# Reading a minibinder's interface with DNA primase

The target, DNA primase from Winkia (possibly a single domain of it): MRKKGKKVPRIPADQLGVDLAELVRNLRIVTSNRRGEELWVDVSNRRQLSRVAQGYAWLLEEVADCAGLARRDLLHGTEELSDSVDGDEDLDLLAVTLLENALASDMAGLQRALEDVDIEDVDIVAEIVGEMGGHLLRLQLEPAQVREALVQVADKYDADIADVVDGVEDEDEDEAEIEDVEIEDDEEEEW

The starting design, a 63-residue minibinder: MTLYELRLEFMKEFFRAQKEIREARREAGSEEAYLEARARILSEFYDELYRRMREVREAERAQ

Here is the predicted structure of the unmutated complex.
């Protein structure tokens, strides 16, 4: 006779054993117009992949809270991604399954999905999870909203805010660069 | 087209872009060639996404 079905609480971010600052930087890269920068992914086993997936889920919830996006919208987005996977491979389905279980705090489901990931694929799957996280944010938030939320999250976790701010050119800027250039110091900077 | 329909379309397109990136990783003759292909695929994908989202938002505001 079992009398408790207490849910397992989500592991606090400072106990995940993952470098959240690197994951914040990765989310900034995938949500910005800084084309082609590679995500930093140093994952060589399933336990590290599990920690990375949980770290991304934690960060997505923090970014959503800062930007006013409901947690249920993240979960619905992962469900829509899962339904949109094309073909039977496998890496895409594994990655969305990891992220979905991590967002739902379903640790048993997360463990079962991890058992299906071959060791030579853990780094690629970790990369896809980060790309999916960024895509979920970009579908629901303007790039400036994502950037502002990431700055707040970076500040909270002592991540390097300069890495987040350096992607400030998210809008398509015309190059009208205004020409000149050197107007500064005429003083008025608008402040 | 509504913003919801566009979003669903781009979830499917996301997986096509990721498949292209994986194919480029397998076919590239060097890491530099892979990173260049990856940059092109991602840039084309997100430039089109933002362009379409802007158009849909403006069409909805005009109503």
């Amino acid at each position: 006779m079992r009398k408790k079905g207490k849910k397992v609480p989500r592991i606090p971010a400072d106990q995940l054993g993952v470098d959240l600052a690197e994951l914040v930087r990765n989310l900034r890269i995938v949500t910005s117009n800084r084309r082609g920068e590679e995500l930093w992914v140093d994952v060589s086993n399933r336990r590290q992949l599990s920690r990375v997936a949980q770290g991304y889920a934690w960060l997505l919830e923090e970014v959503a809270d800062c930007a006013g996006l409901a947690r249920r919208d993240l979960l619905h987005g992962t469900e829509e991604l899962s339904d949109s996977v094309d073909g039977d491979e496998d890496l895409d389905l594994l990655a969305v399954t990891l992220l979905e279980n991590a967002l739902a705090s379903d640790m048993a489901g997360l463990q079962r999905a991890l058992e299906d990931v071959d060791i030579e694929d853990v780094d690629i799957v970790a990369e896809i999870v980060g790309e999916m996280g960024g895509h979920l944010l970009r579908l629901q938030l303007e790039p400036a909203q994502v950037r502002e939320a990431l700055v707040q999250v970076a500040d909270k976790y002592d991540a390097d805010i300069a890495d987040v701010v350096d992607g400030v050119e998210d809008e398509d800027e015309d190059e009208a660069e205004i020409e000149d250039v050197e107007i500064e110091d005429d003083e008025e900077e608008e402040w | 087209m509504t913003l919801y329909e566009l979003r669903l379309e781009f979830m499917k397109e996301f997986f096509r872009a990721q498949k292209e990136i994986r194919e480029a990783r397998r076919e590239a003759g060097s890491e530099e060639a892979y990173l260049e292909a990856r940059a092109r695929i991602l840039s084309e994908f997100y430039d089109e996404l933002y362009r379409r989202m802007r158009e849909v938002r403006e069409a909805e505001r005009a109503q």

The binder lays two helices against a largely helical site. Its first helix covers the target's Leu81, Val85, Met132 and Leu139, a nonpolar patch bordered by acidic residues such as Asp92 and Glu131. Its second runs past the target's Glu127, His135 and Arg138.

All structures and binding outcomes here are computed, not measured. Each mutant is built on the running best, initially the starting design, and compared with it. Substitutions are always in the binder.

## 1. Phe10Leu + Arg22Lys + Asp47Thr

Phe10's backbone hydrogen-bonds to the target's His135, Arg22 forms a salt bridge with the target's Asp92, and Asp47 has no consistent partner. With these substitutions, is predicted binding tightened or loosened?

Result: Loosened, by the look of it. The mutant cannot be placed reliably on the target, so its contacts are unknown. Lysine keeps arginine's charge but has less reach, which may matter, though any of the three changes could be responsible.

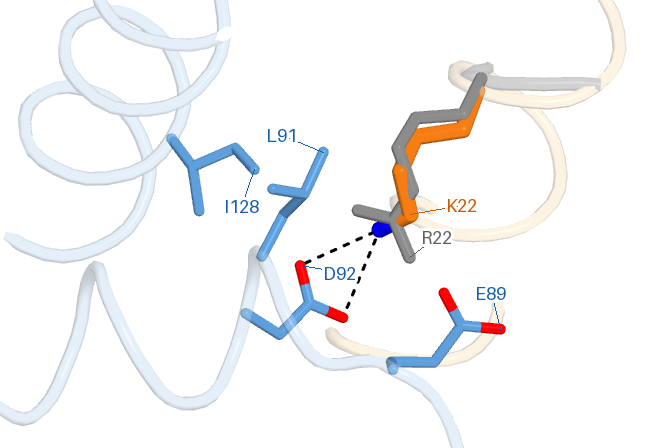
Arg22Lys near the target's Glu89, Leu91 and Asp92, with the old side chain gray, the new one orange and target residues blue. Each close-up shows one of several predicted models, with close polar atoms joined by dashes; the description keeps to bonds found in a majority of the models.

## 2. Arg7Gly + Arg38Tyr

Arg7 rests against the target's Leu139. Arg38 forms salt bridges with the target's Glu127 and Glu131 and hydrogen-bonds to its Glu37 backbone. Should this mutant bind worse than the running best?

Result: Yes, it is predicted to be worse, with no dependable binding position. Glycine removes a packing side chain and tends to destabilize helices, while tyrosine removes a positive charge from acidic surroundings. Either could hurt.

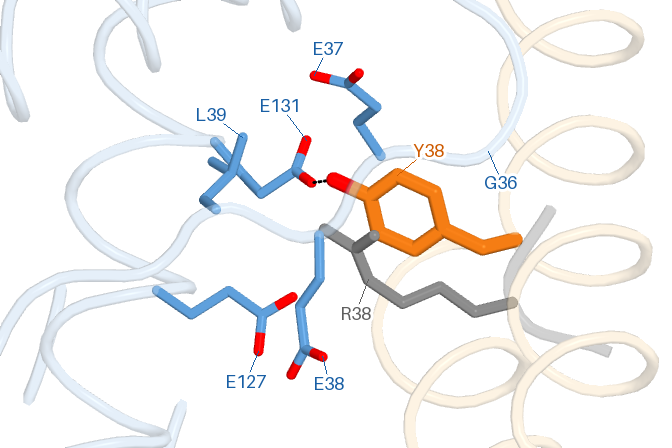
Arg38Tyr with the target's Glu37, Glu38, Glu127 and Glu131.

## 3. Met11Ile

Met11 nestles among the target's Gly77, Glu80, Leu81 and Leu139. Does isoleucine here improve predicted binding?

Result: No, it makes predicted binding worse, and the docking is uncertain. The shorter, branched side chain may fit less well in this particular design, but there are no trustworthy contacts to confirm that.

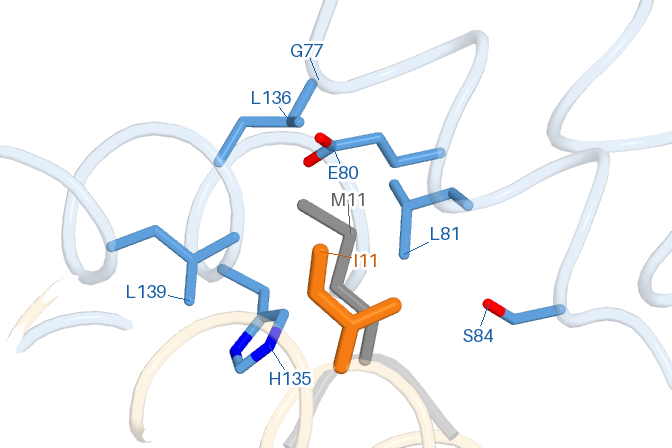
Met11Ile among the target's Gly77, Glu80, Leu81 and Leu139.

## 4. Arg22Ala

This change to Arg22, the partner of the target's Asp92, comes alone. Compared with the running best, has modelled binding improved?

Result: No, modelled binding declines, and no clear placement emerges. Alanine cannot form a salt bridge, so the loss suggests that this charge pair helps hold the first helix in place.

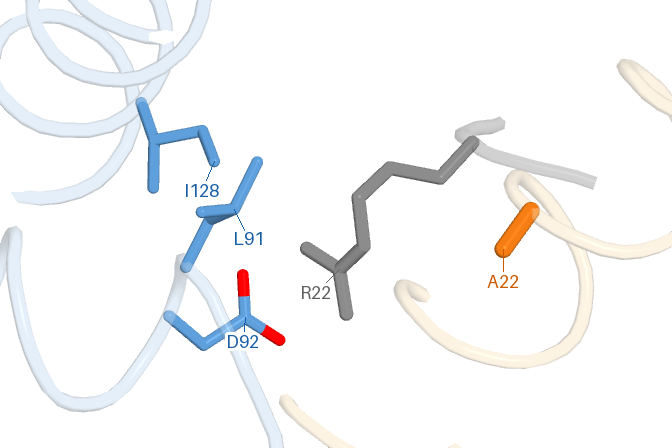
Arg22Ala beside the target's Leu91, Asp92 and Ile128.

## 5. Phe15Lys

Phe15 sits against the target's Leu81, Ser84, Val85, Asp92 and Met132. With lysine there, is predicted binding tightened or loosened?

Result: Greatly loosened, it appears, with no reliable bound arrangement. Although Asp92 is nearby, much of this patch is greasy. Losing the ring and burying a charge probably costs more than a salt bridge could repay.

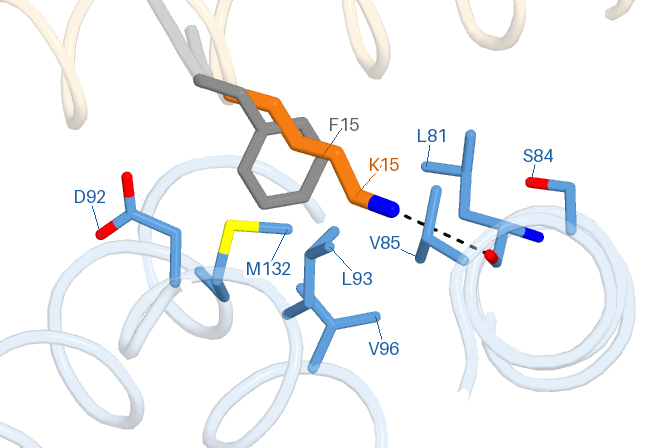
Phe15Lys with the target's Leu81, Val85, Asp92 and Met132.

## 6. Phe14Tyr + Arg22Leu

Phe14 lies against the target's Glu131, Met132 and His135, while Arg22 pairs with its Asp92. Should this mutant bind worse than the running best?

Result: Yes, far worse in the prediction, and its position is unresolved. Leucine cannot keep the salt bridge, and tyrosine's hydroxyl may be awkward in a snug site. Their separate effects are unknown.

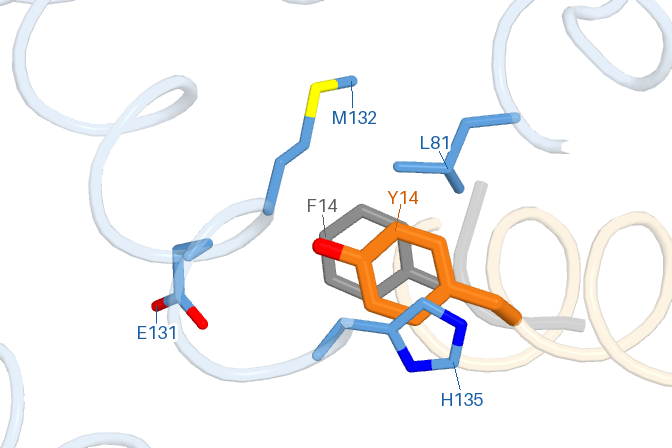
Phe14Tyr beside the target's Glu131, Met132 and His135.

## 7. Tyr46Leu

On the second helix, Tyr46 hydrogen-bonds to the target's His135 and leans on its Arg138. Does leucine improve predicted binding?

Result: No, predicted binding is worse, without a convincing docked structure. Leucine's side chain cannot hydrogen-bond, which plausibly makes it a poor match for these polar neighbors.

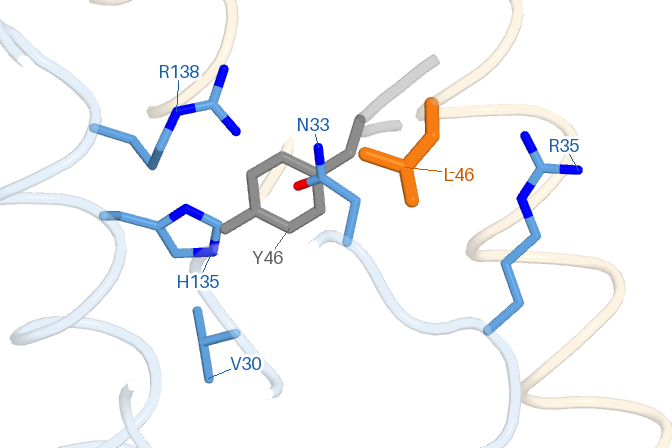
Tyr46Leu near the target's Arg35, His135 and Arg138.

## 8. Phe15Lys + Arg22Val + Asp47Tyr

Phe15 covers the target's patch around Leu81, Arg22 pairs with the target's Asp92, and Asp47 lacks a regular contact. Has this mutant improved on the running best's modelled binding?

Result: No, modelled binding falls sharply, and the placement is again uncertain. Phe15Lys causes a large drop alone and could account for this, with the lost salt bridge perhaps contributing. Little can be learned about Asp47Tyr.

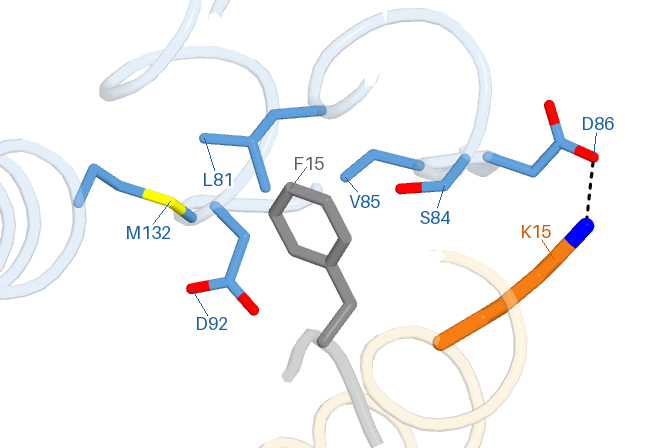
Phe15Lys with the target's Leu81, Ser84, Val85 and Met132.

## 9. Tyr46Asn

Tyr46, which touches the target's His135 and Arg138, now becomes a small amide. Is predicted binding tightened or loosened?

Result: Tightened, by the look of it. Asn46 hydrogen-bonds to the target's Arg138 and to the backbone of its loop residue Arg34, and the binder's Leu49 gains contact with Arg138. Since leucine fares badly here, shrinking is probably not enough: the amide seems to help by linking the target's loop and helix. Tyr46Asn is carried forward.

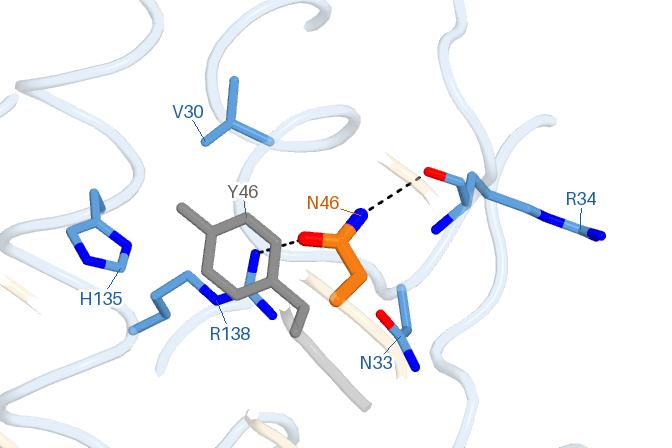
Tyr46Asn among the target's Asn33, Arg34, His135 and Arg138.

## 10. Ser43Thr + Met53Gln

Ser43 touches and hydrogen-bonds to the target's Arg35, while Met53 only grazes the target's Arg138. Should this mutant bind worse than the running best?

Result: No, it is expected to bind better. Thr43 hydrogen-bonds to the target's Arg35 backbone, and Gln53 to the backbone of its Arg138 and Leu139. The binder's Asn46 also settles against Arg35, though its Arg7, Lys12 and Gln18 give up contacts. The new backbone bonds may outweigh those losses, but neither substitution can be credited alone. Both are kept.

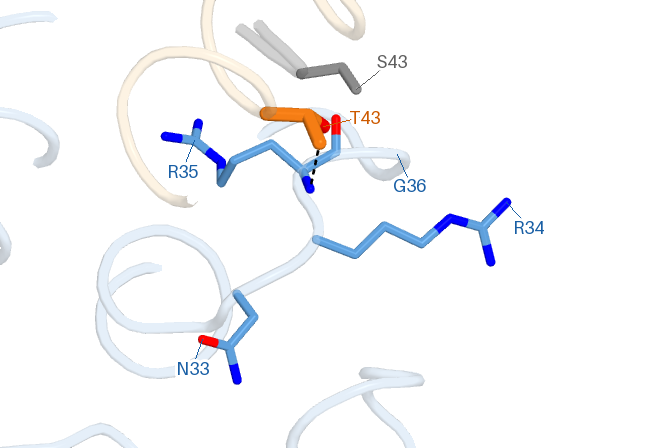
Ser43Thr beside the target's Asn33, Arg34, Arg35 and Gly36.

## 11. Asp47Arg + Tyr50Leu

Asp47 just brushes the target's Asn33. Tyr50 hydrogen-bonds to the target's Thr31 backbone and lies against its Asn33, Arg138 and Pro143. Does this pair improve predicted binding?

Result: No, it makes predicted binding much worse. The binder shifts, Arg47 finds no lasting partner, and Leu50 touches the target's Asn33 and Glu173 without the old hydrogen bond. The binder's Phe10, Met11 and Phe14 also lose contacts. Tyrosine may be an anchor, although the charge reversal at 47 could share the blame.

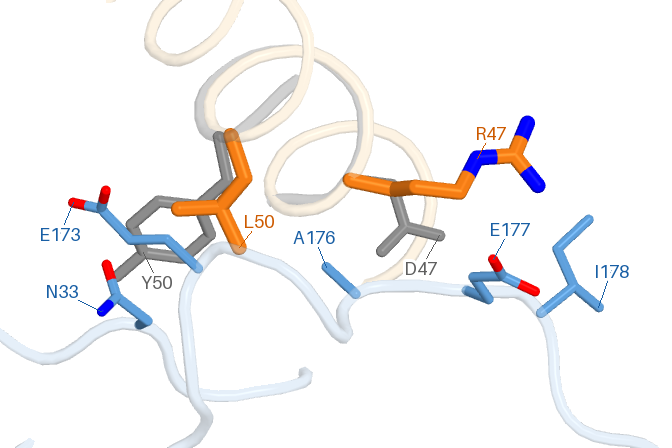
Tyr50Leu and Asp47Arg with the target's Asn33 and Glu173, the old binder overlaid on the new pose.

## 12. Met11Ile + Asn46Tyr

Met11 contacts the target's Gly77, Glu80, Leu81 and Leu139. Asn46 now hydrogen-bonds to the target's Arg138 and to the backbone of its Val30 and Ser32. Compared with the running best, has modelled binding improved?

Result: No, it has declined steeply. Ile11 keeps its neighbors except Gly77. Tyr46 returns to the target's His135 and gives up the loop bonds, and the binder's Leu49 loses contact with Arg138. Undoing the helpful asparagine is a likely cause, though Met11Ile may contribute.

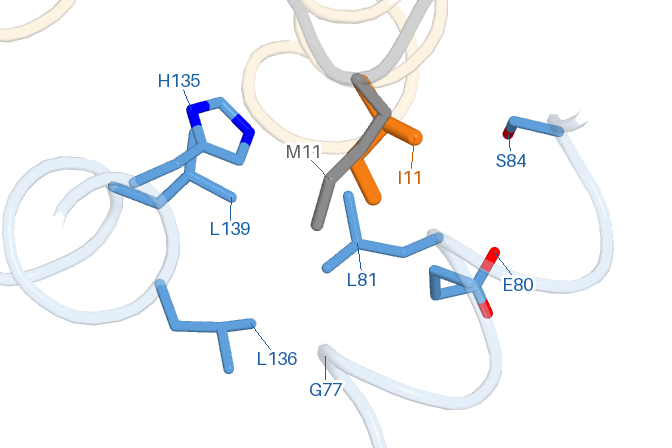
Met11Ile with the target's Gly77, Glu80, Leu81 and Leu139.

## 13. Met11Ile + Phe15Leu + Arg38Lys

Met11 and Phe15 flank the target's Leu81. The binder's Arg38 pairs with the target's Glu127 and Glu131 but lies near the like-charged Arg35 of the target. Is predicted binding tightened or loosened?

Result: Loosened, and seemingly by a lot. The binder shifts, Ile11 misses the target's Gly77, and Lys38 pairs with the target's Glu38 and Glu127. Leu15 keeps the target's Leu81, Ser84 and Val85 but no longer reaches Asp92 or Met132. An underfilled patch is a plausible explanation, though it is not tested alone.

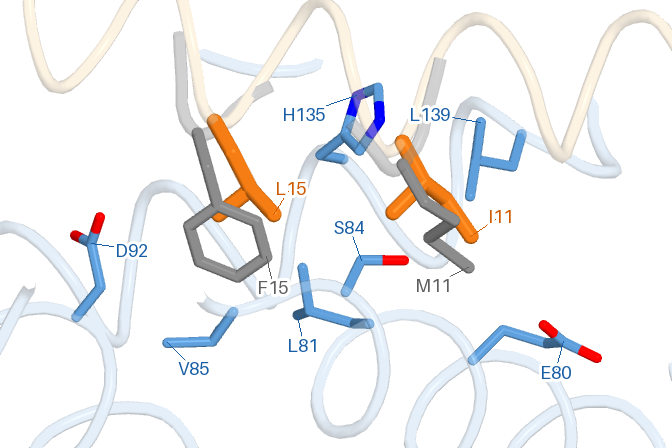
Met11Ile and Phe15Leu with the target's Leu81, Ser84, Val85 and Leu139.

## 14. Arg25Leu + Leu42Gln + Tyr50Ser

Arg25 skims the target's Ile124 and Glu127, Leu42 rests on its Arg35, and Tyr50 spans its Thr31, Asn33, Arg138 and Pro143. Should this mutant bind worse than the running best?

Result: Yes, it is predicted to be worse. Leu25 has no stable contact, Gln42 adds a hydrogen bond to the target's Glu131, and Ser50 makes one to its Arg138. These may not compensate for the broad surface that tyrosine covers, although the three effects cannot be separated.

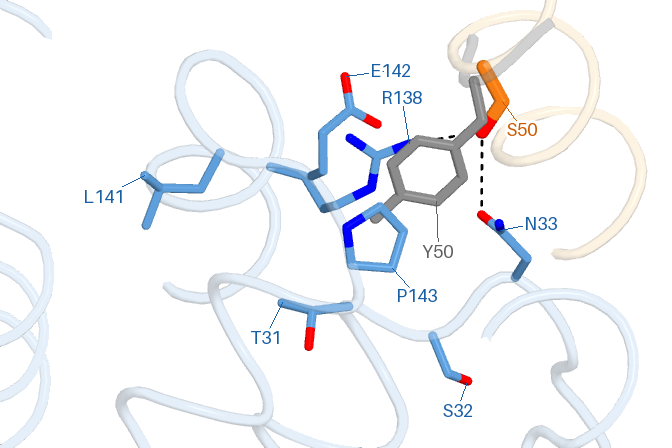
Tyr50Ser among the target's Thr31, Asn33, Arg138 and Pro143.

## 15. Phe10Gln + Met11Ile + Arg38Lys

Phe10's backbone bonds to the target's His135, and Met11 sits by its Gly77, Glu80, Leu81 and Leu139. Arg38 pairs with the target's Glu127 and Glu131, close to its Arg35. Does this combination improve predicted binding?

Result: Yes, by a large margin. Gln10 keeps the backbone bond, and Ile11 loses only Gly77. Lys38 trades Glu131 for the target's Glu38 and is clear of Arg35. The binder's Glu31 no longer crowds the target's Glu38, and its Asn46 gains a bond to the target's Asn33 backbone.

Reduced charge repulsion may help, but the contacts do not fully explain the gain. Mutant 13 shares two of these substitutions and fares far worse, so retaining Phe15, adding Gln10, or both seem to matter. All three substitutions are carried forward.

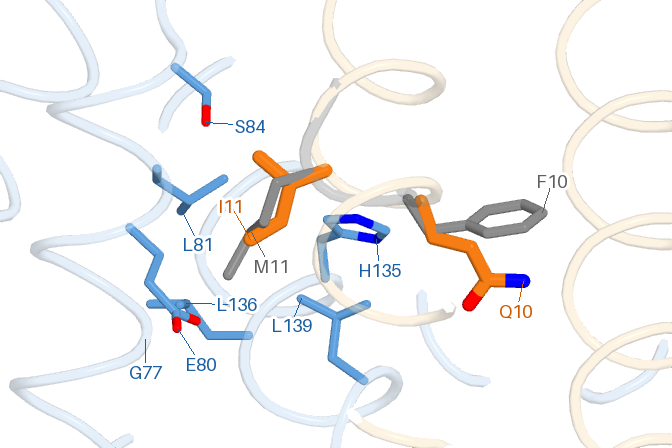
Met11Ile and Phe10Gln with the target's Glu80, Leu81, His135 and Leu139.

## 16. Arg22Leu + Leu35Phe + Gln53Tyr

Arg22 now forms salt bridges with the target's Glu89 and Asp92. The binder's Leu35 hardly reaches the target's Glu38, and Gln53 bonds to the target's Arg138 backbone. Has modelled binding improved over the running best?

Result: No, it has dropped sharply. Leu22 touches the target's Glu89 and Leu91 without any charge pairing, Phe35 finds no consistent partner, and Tyr53 bonds to the target's Glu142 instead. The binder shifts, and its Gln10, Ile11 and Phe14 lose contacts. The missing salt bridges are a likely contributor, in line with the other mutants at 22.

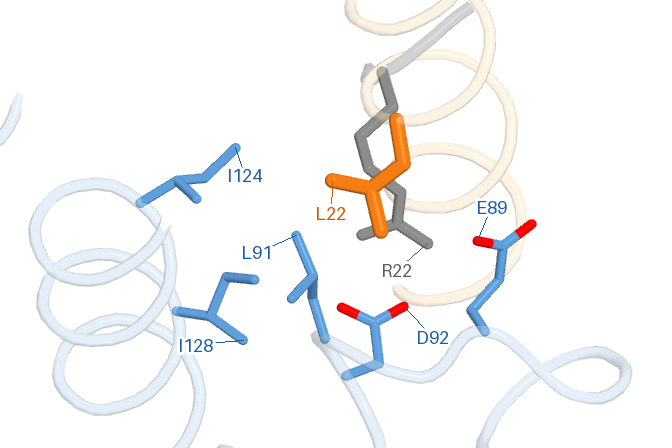
Arg22Leu near the target's Glu89, Leu91 and Asp92.

## What this target wants

The best design is mutant 15, carrying Phe10Gln + Met11Ile + Arg38Lys + Ser43Thr + Tyr46Asn + Met53Gln. Its interface is modelled with confidence, and its predicted binding is far better than the starting design's.

Its sequence: MTLYELRLEQIKEFFRAQKEIREARREAGSEEAYLEAKARILTEFNDELYRRQREVREAERAQ

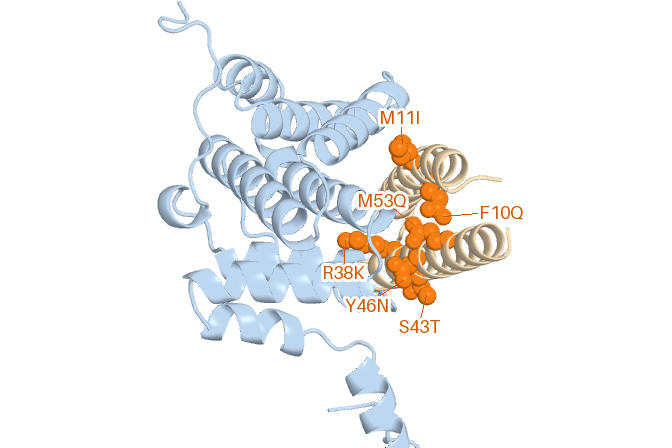
The final complex, with the target pale blue, the binder pale orange and side chains that differ from the start as orange spheres.

On the binder's first helix, the predictions favor a nonpolar core of Ile11, Phe14 and Phe15 over the target's Leu81, Val85, Met132 and Leu139. Isoleucine at 11 succeeds only alongside Gln10 and Lys38, so it is not a general improvement on methionine. Beside this core, they favor arginine at 22, facing the target's Glu89 and Asp92.

On the second helix, they favor a positive side chain at 38 near the target's Glu38 and Glu127, and polar residues that reach the target's backbone: Thr43, Asn46, Tyr50 and Gln53. Asn46 has the clearest support, since it helps on its own.

The predictions argue against lysine at 15, losing arginine at 22, and leucine or tyrosine at 46. Smaller side chains at 15 or 50 also look risky, though that evidence comes from combined substitutions.